# Mutating a nanobody against a UPF0102 protein

The starting design is a nanobody that lies against the C-terminal stretch of its target, UPF0102 protein E6Q06_03915 from a Candidatus Moranbacteria bacterium. All structures and binding changes here are computed, not measured in a lab.

Target: MWNSADIGRAGEDAAAKHLTAHGYRIRERNYANIRGIRLGEIDIVAERKGEIVFVEVKAVFLDSGKESRLPEWQVNRSKLRKMEKAAGAYLKERKIEDRDYSFDVVAVTFRPGKEPEIRHLDHVFFS

Starting nanobody: QVQLQESGGGLVQAGGSLRLSCAASGNTDSIDAMGWYRQAPGKEREFVAAIKRDGRTRYADSVKGRFTISRDNAKNTVYLQMNSLKPEDTAVYYCASDGVEYWGQGTQVTVSS

Backbone model:
Amino acid sequence: MWNSADIGRAGEDAAAKHLTAHGYRIRERNYANIRGIRLGEIDIVAERKGEIVFVEVKAVFLDSGKESRLPEWQVNRSKLRKMEKAAGAYLKERKIEDRDYSFDVVAVTFRPGKEPEIRHLDHVFFS
Amino acid sequence: QVQLQESGGGLVQAGGSLRLSCAASGNTDSIDAMGWYRQAPGKEREFVAAIKRDGRTRYADSVKGRFTISRDNAKNTVYLQMNSLKPEDTAVYYCASDGVEYWGQGTQVTVSS
Repeated sequence: MWNSADIGRAGEDAAAKHLTAHGYRIRERNYANIRGIRLGEIDIVAERKGEIVFVEVKAVFLDSGKESRLPEWQVNRSKLRKMEKAAGAYLKERKIEDRDYSFDVVAVTFRPGKEPEIRHLDHVFFS
Repeated sequence: QVQLQESGGGLVQAGGSLRLSCAASGNTDSIDAMGWYRQAPGKEREFVAAIKRDGRTRYADSVKGRFTISRDNAKNTVYLQMNSLKPEDTAVYYCASDGVEYWGQGTQVTVSS
């Protein structure tokens, strides 16, 4: 039986494996700026071909026969703004403010008895 | 609410060209970037190109030098000029906004050898 924390952890693991298999190098996972004021969180920070890639992971567990809907992997404007702030903090803290960057979304769907289905949308935002 | 409408898809021989259009309507003030993704049968949807209001662009490596994205901010429309088309470019092309919050219905591009 899957609770939400288990689904989230498994989703990030599946996303990291997928990214690595597709030529990304994982720099960090679960980045959060903890200085005084919380600015947001980044699930995975990766790198590919000289570009920093910030990754939002969305994971869901679906019973057999149900279809996932497209809205569950969208990043609304509010979330995008939070991701931009967290990305800025990361780049400043790592002293790489001049690097190009983009955001990706990795949606992971778990179903009973099946391998996770992964949908990867790259460049949902770029610097 | 934003609606995205693609047009310009079709059948073309390898080496040929097509121009796709995507018009945005509704509450478009919040959209900064618009772009294109594509999905071939049995494959994941993949990024093609995107452009911001200020003209900054990004391209997938597979299309650099062959595809050009542009936009007309007054019309809330982006265009994808696709040159030197290859059979590997065969896919449904989807228009999308920032964060992929809004998608179009897709337009089929088929490149025959």

Numbering is sequential along each chain, and residues are the nanobody's unless marked as the target's. Framework residues Tyr37, Arg45 and Trp103 pack against target Leu121, and Asp61 pairs with target Lys49. In CDR2, Arg58 forms a salt bridge with target Glu51 and contacts target His123, Phe126 and Ser127. In CDR3, Gly99 makes backbone hydrogen bonds with target Val75 and Val124. This design is the first running best.

## Arg56→Trp/Arg58→Trp

What happens to binding in this variant?

Prediction: It likely drops sharply. No reliable pose emerges. Arg56 only grazes the target, but Arg58 supplies a salt bridge that neutral tryptophan cannot, a plausible cause.

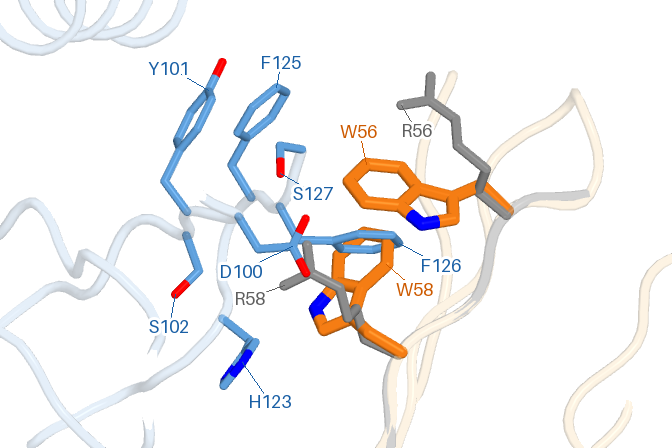
Arg56→Trp/Arg58→Trp laid onto the earlier pose near target His123 and Phe126, with old side chains gray, new ones orange and target residues blue. These views use one predicted model apiece and draw its polar contacts as dashes; the text follows the consensus of the predictions, so the two can differ.

## Asp98→Asn/Glu101→Gly

True or false: relative to the running best, these mutations would favor binding.

Prediction: False; they would disfavor it. Position 98 stays peripheral, while Gly101 loses glutamate's contacts with target Gln74 and Asn76. Gly99's bond to target Val75 also goes, perhaps because CDR3 becomes more flexible.

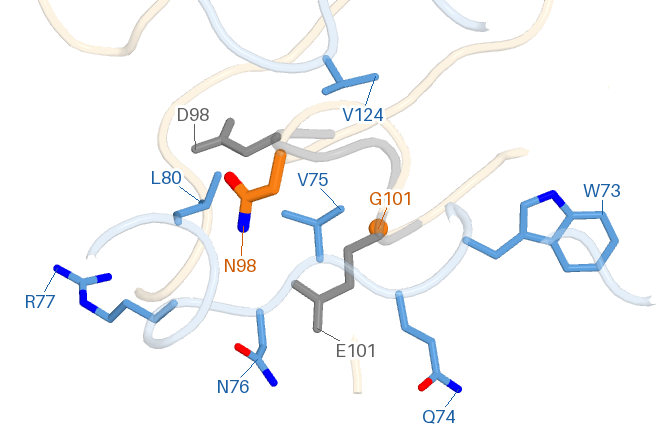
Asp98→Asn/Glu101→Gly beside target Gln74, Val75 and Asn76.

## Arg58→Tyr/Asp98→Val/Gly99→Phe

Would these mutations make the binder better?

Prediction: Probably not; it looks far worse. The complex has no dependable arrangement. Tyrosine cannot replace arginine's charge opposite target Glu51, though the CDR3 mutations may also contribute.

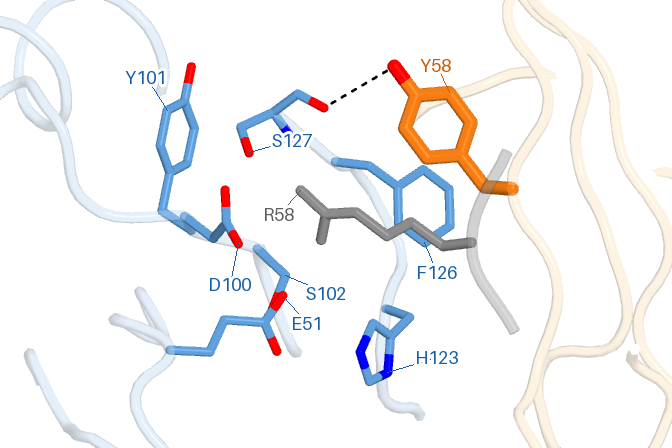
Arg58→Tyr near target Glu51 and His123.

## Arg58→Gln/Asp98→Asn

What outcome do you predict for complex formation?

Prediction: It is strongly disfavored. Gln58 keeps none of arginine's steady contacts, suggesting that polarity alone is insufficient. Asn98 stays marginal and Gly99's bond to target Val75 disappears, although Trp103 gains contact with target Trp73.

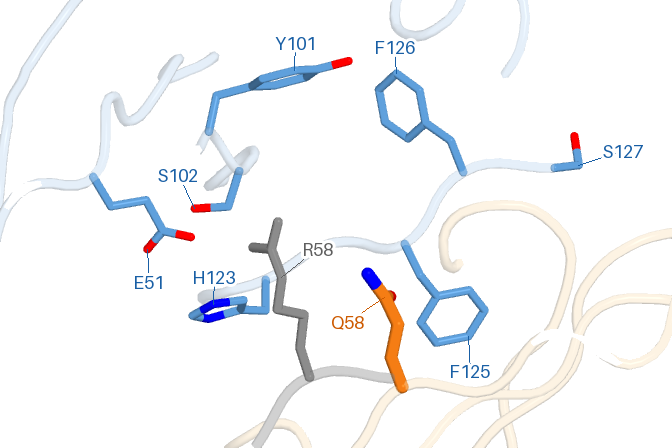
Arg58→Gln near target Glu51 and Phe126.

## Asp32→Met/Arg58→Val

Does this variant hold the target more tightly?

Prediction: Seemingly not; its grip loosens greatly. Position 32 has no lasting contact before or after. Short, nonpolar Val58 loses the salt bridge and packing, which probably outweighs Trp103's new contact with target Trp73.

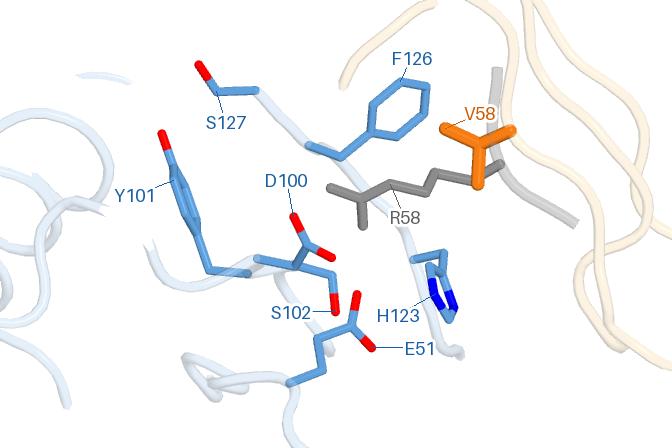
Arg58→Val near target Glu51 and His123.

## Ala50→Leu/Lys52→Phe/Val100→Glu

Can you tell whether binding gets worse or better here?

Prediction: Much worse, most likely. The pose becomes uncertain. Ala50 and Lys52 lie against target Phe126, where bulkier replacements may crowd it. Glu100 would bring charge to where valine packs against hydrophobic target Leu121 and Val124.

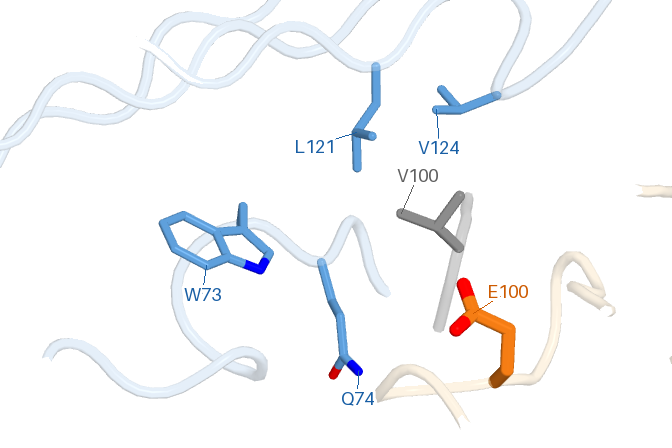
Val100→Glu laid onto the earlier pose near target Leu121 and Val124.

## Arg58→Val/Val100→Pro

What happens to binding in this variant?

Prediction: It likely falls steeply. No trustworthy pose appears. Besides the loss of arginine's charge, proline may bend the CDR3 backbone where it runs alongside target Val124.

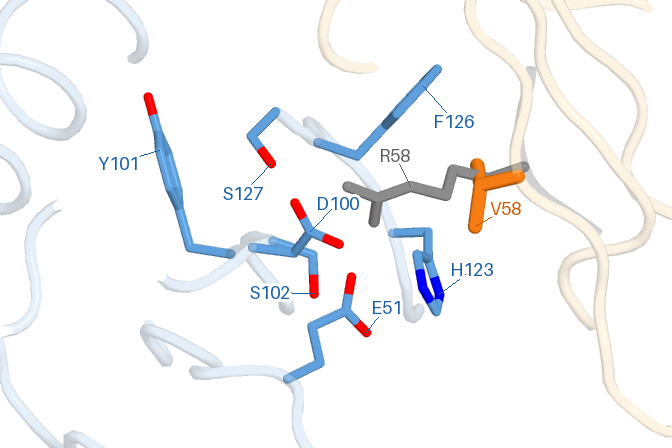
Arg58→Val near target Glu51 and Ser127.

## Arg58→Tyr/Gly99→Ala

True or false: these mutations would favor binding.

Prediction: False; they would strongly disfavor it. The placement is unresolved. Alanine can in principle keep glycine's backbone bonds, so suspicion falls more on losing Arg58's salt bridge.

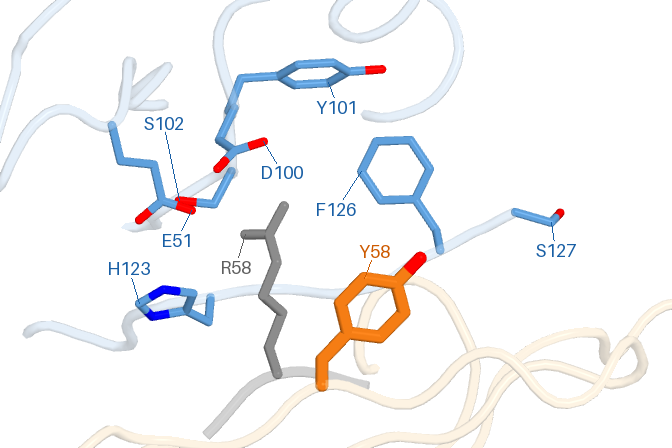
Arg58→Tyr near target Glu51 and Phe126.

## Arg58→Trp/Asp98→Val

Would these mutations make the binder better?

Prediction: Probably not; it looks much worse. No convincing complex forms. Asp98 only brushes the target in the running best, making the loss of charge at 58 the likelier cause.

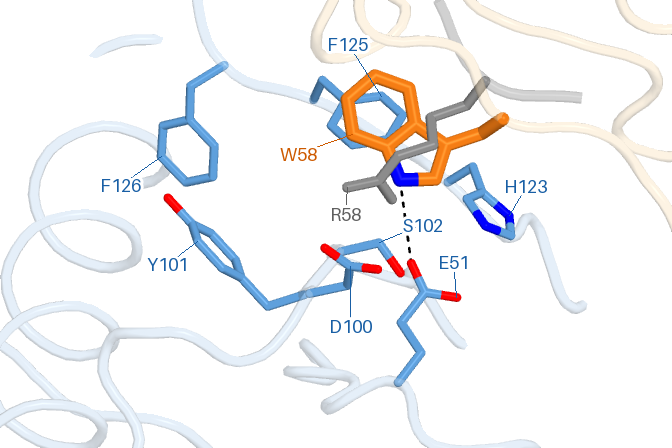
Arg58→Trp near target Glu51 and His123.

## Ser30→Phe/Gly99→Tyr

What outcome do you predict for complex formation?

Prediction: It is favored. Where glycine offers only backbone, Tyr99 packs against target Leu80 and Phe125 and hydrogen-bonds to target Glu84, keeping the backbone bond to target Val124. Position 30 still just grazes target Arg77, so tyrosine probably contributes more, though neither mutation is tested alone. Despite losing Arg45's packing on target Leu121 and Glu101's bond to target Gln74, this variant becomes the running best.

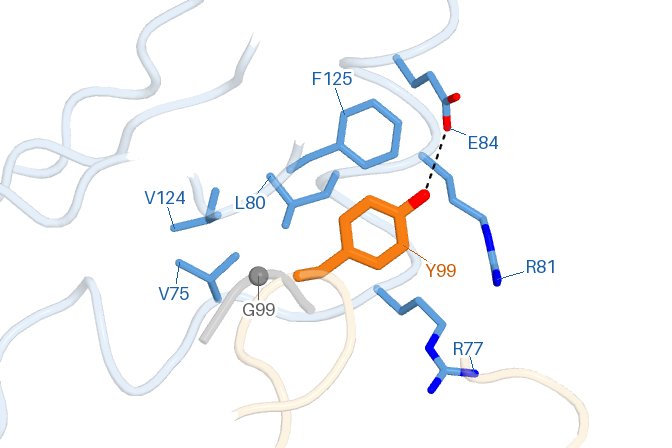
Gly99→Tyr among target Leu80, Glu84 and Phe125.

## Ala50→Ser/Ile51→Phe/Tyr99→Trp

Does this variant hold the target more tightly?

Prediction: Seemingly not; its grip weakens greatly. There is no reliable pose. Tryptophan is bulkier than Tyr99 and lacks the hydroxyl suited to target Glu84, but the two mutations near target Phe126 could also matter.

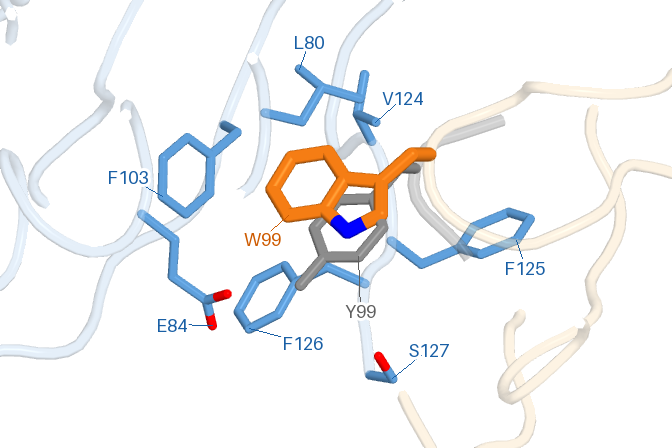
Tyr99→Trp near target Leu80, Glu84 and Phe125.

## Ile31→Glu/Ala50→Ser/Ile51→Trp

Can you tell whether binding gets worse or better here?

Prediction: Better, most likely. The pose shifts: position 50 trades target Phe126 for Phe125, which Tyr37 and Ala96 now also contact. Arg58 leaves the target's last residues but keeps its salt bridge and bonds to target Tyr101's backbone. Neither Glu31 nor Trp51 touches the target steadily, so contacts do not reveal which mutation helps. This becomes the running best.

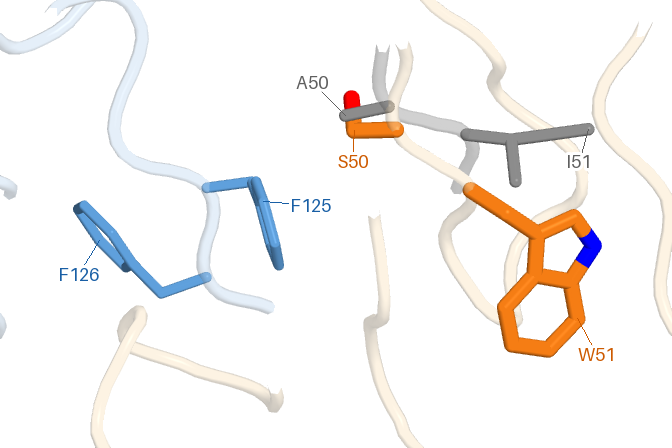
Ala50→Ser/Ile51→Trp near target Phe125 and Phe126.

## Ser50→Lys/Asp98→Val

What happens to binding in this variant?

Prediction: It likely plummets. No pose is dependable. Long, charged lysine may not fit where serine meets target Phe125. Asp98 hydrogen-bonds to target Ser127 in the running best, which valine's side chain cannot do.

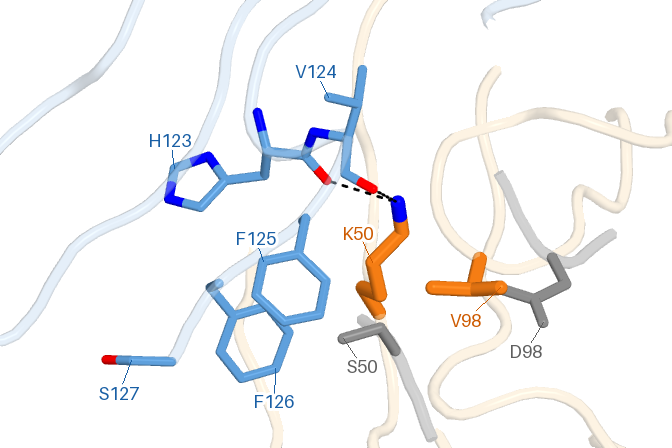
Ser50→Lys/Asp98→Val near target Phe125 and Ser127.

## Ser50→Lys/Tyr99→Arg

True or false: these mutations would favor binding.

Prediction: False; they would heavily disfavor it. The arrangement is uncertain. In the running best, Tyr99 packs against target Arg77, Leu80, Arg81 and Phe126, so an arginine there may be repelled. Lys50 may also crowd target Phe125.

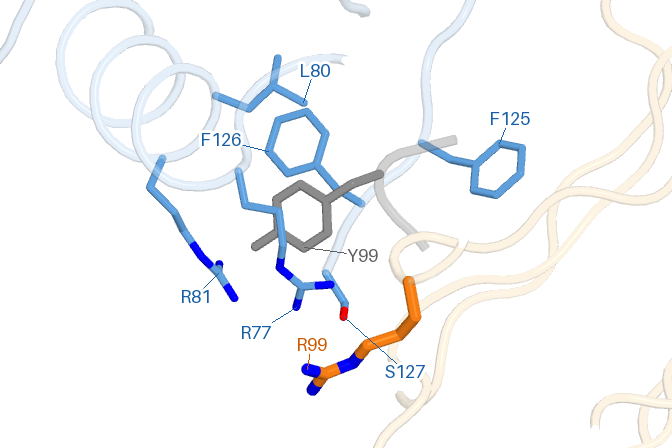
Tyr99→Arg laid onto the earlier pose near target Arg77 and Arg81.

## Gly35→Lys/Asp98→Tyr/Tyr99→His

Would these mutations make the binder better?

Prediction: Probably not; it looks far worse. No credible pose results. Lysine adds bulk where Gly35 skims target Phe125, Tyr98 may disrupt the bonds to target Ser127, and histidine offers less packing surface than Tyr99.

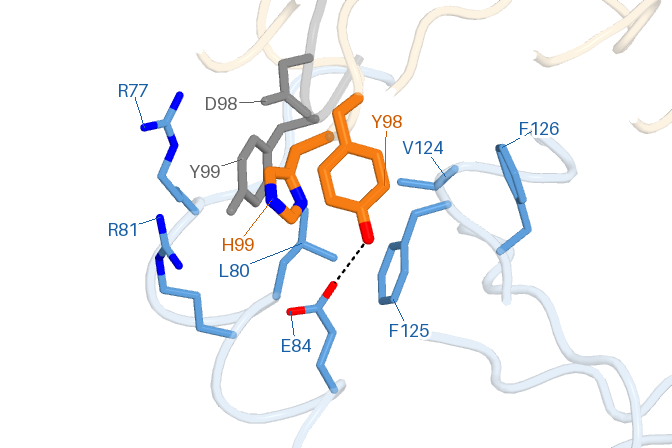
Asp98→Tyr/Tyr99→His near target Leu80, Arg81 and Phe126.

## Gly35→Pro/Arg58→Thr

What outcome do you predict for complex formation?

Prediction: It is strongly disfavored. The pose moves, Pro35 makes no steady contact, and Thr58 touches target Phe126 instead of pairing with target Glu51. Tyr37, Ser50 and Ala96 all release target Phe125. New packing on target Phe126 and a salt bridge from Glu31 to target Arg77 apparently cannot compensate.

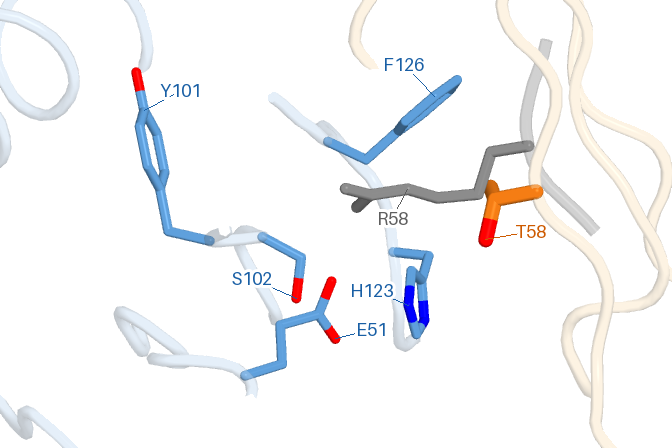
Arg58→Thr near target Glu51 and Phe126.

## Gly35→Tyr/Val100→Trp

Does this variant hold the target more tightly?

Prediction: Seemingly not; its grip is far looser. The complex finds no convincing pose. Gly35 and Val100 both border target Phe125, and valine also packs against target Leu121 and Val124. Two large rings may overfill that space.

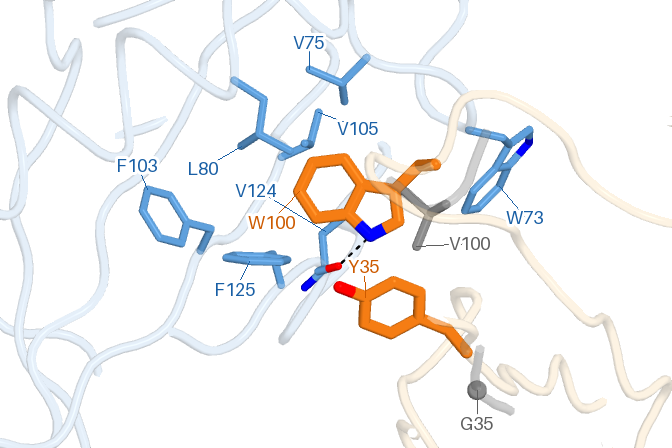
Gly35→Tyr/Val100→Trp near target Val124 and Phe125.

## What the target wants from a binder

The best design overall carries Ser30→Phe/Ile31→Glu/Ala50→Ser/Ile51→Trp/Gly99→Tyr. It is predicted to bind better than the start, with moderate confidence in its interface.

Final nanobody: QVQLQESGGGLVQAGGSLRLSCAASGNTDFEDAMGWYRQAPGKEREFVASWKRDGRTRYADSVKGRFTISRDNAKNTVYLQMNSLKPEDTAVYYCASDYVEYWGQGTQVTVSS

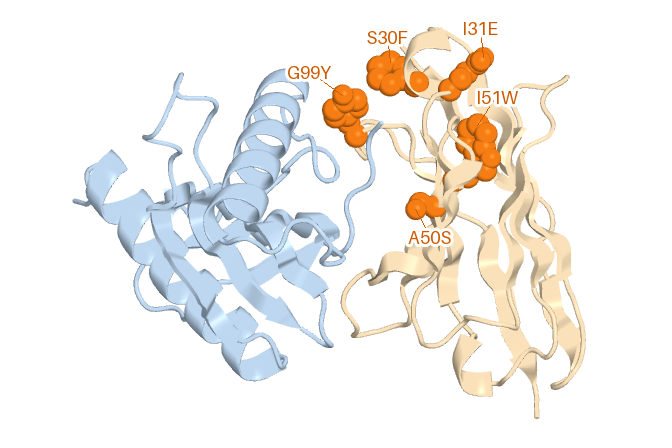
The final complex, with the target pale blue, the nanobody pale orange and mutated side chains as orange spheres.

Because mutations always come in groups, lessons about single positions are inferences. The predictions favor a binder that cradles the target's tail from Leu121 to Ser127, using Tyr37, Phe47, Val100 and Trp103 for packing. They favor a long, positive arginine at 58 opposite target Glu51, since every variant replacing it fares far worse. At 99 they favor tyrosine, whose ring packs against target Leu80 and its neighbors and which hydrogen-bonds to target Arg81. Acidic Asp61, Asp98 and Glu101 complement target Lys49, Ser127 and Arg77, respectively.

Around target Phe125, the predictions favor small side chains, as in Gly35, Ser50 and Ala96. They argue against adding bulk at 35 or 50, swapping Tyr99 for tryptophan, arginine or histidine, and putting charge, proline or a large ring at 100.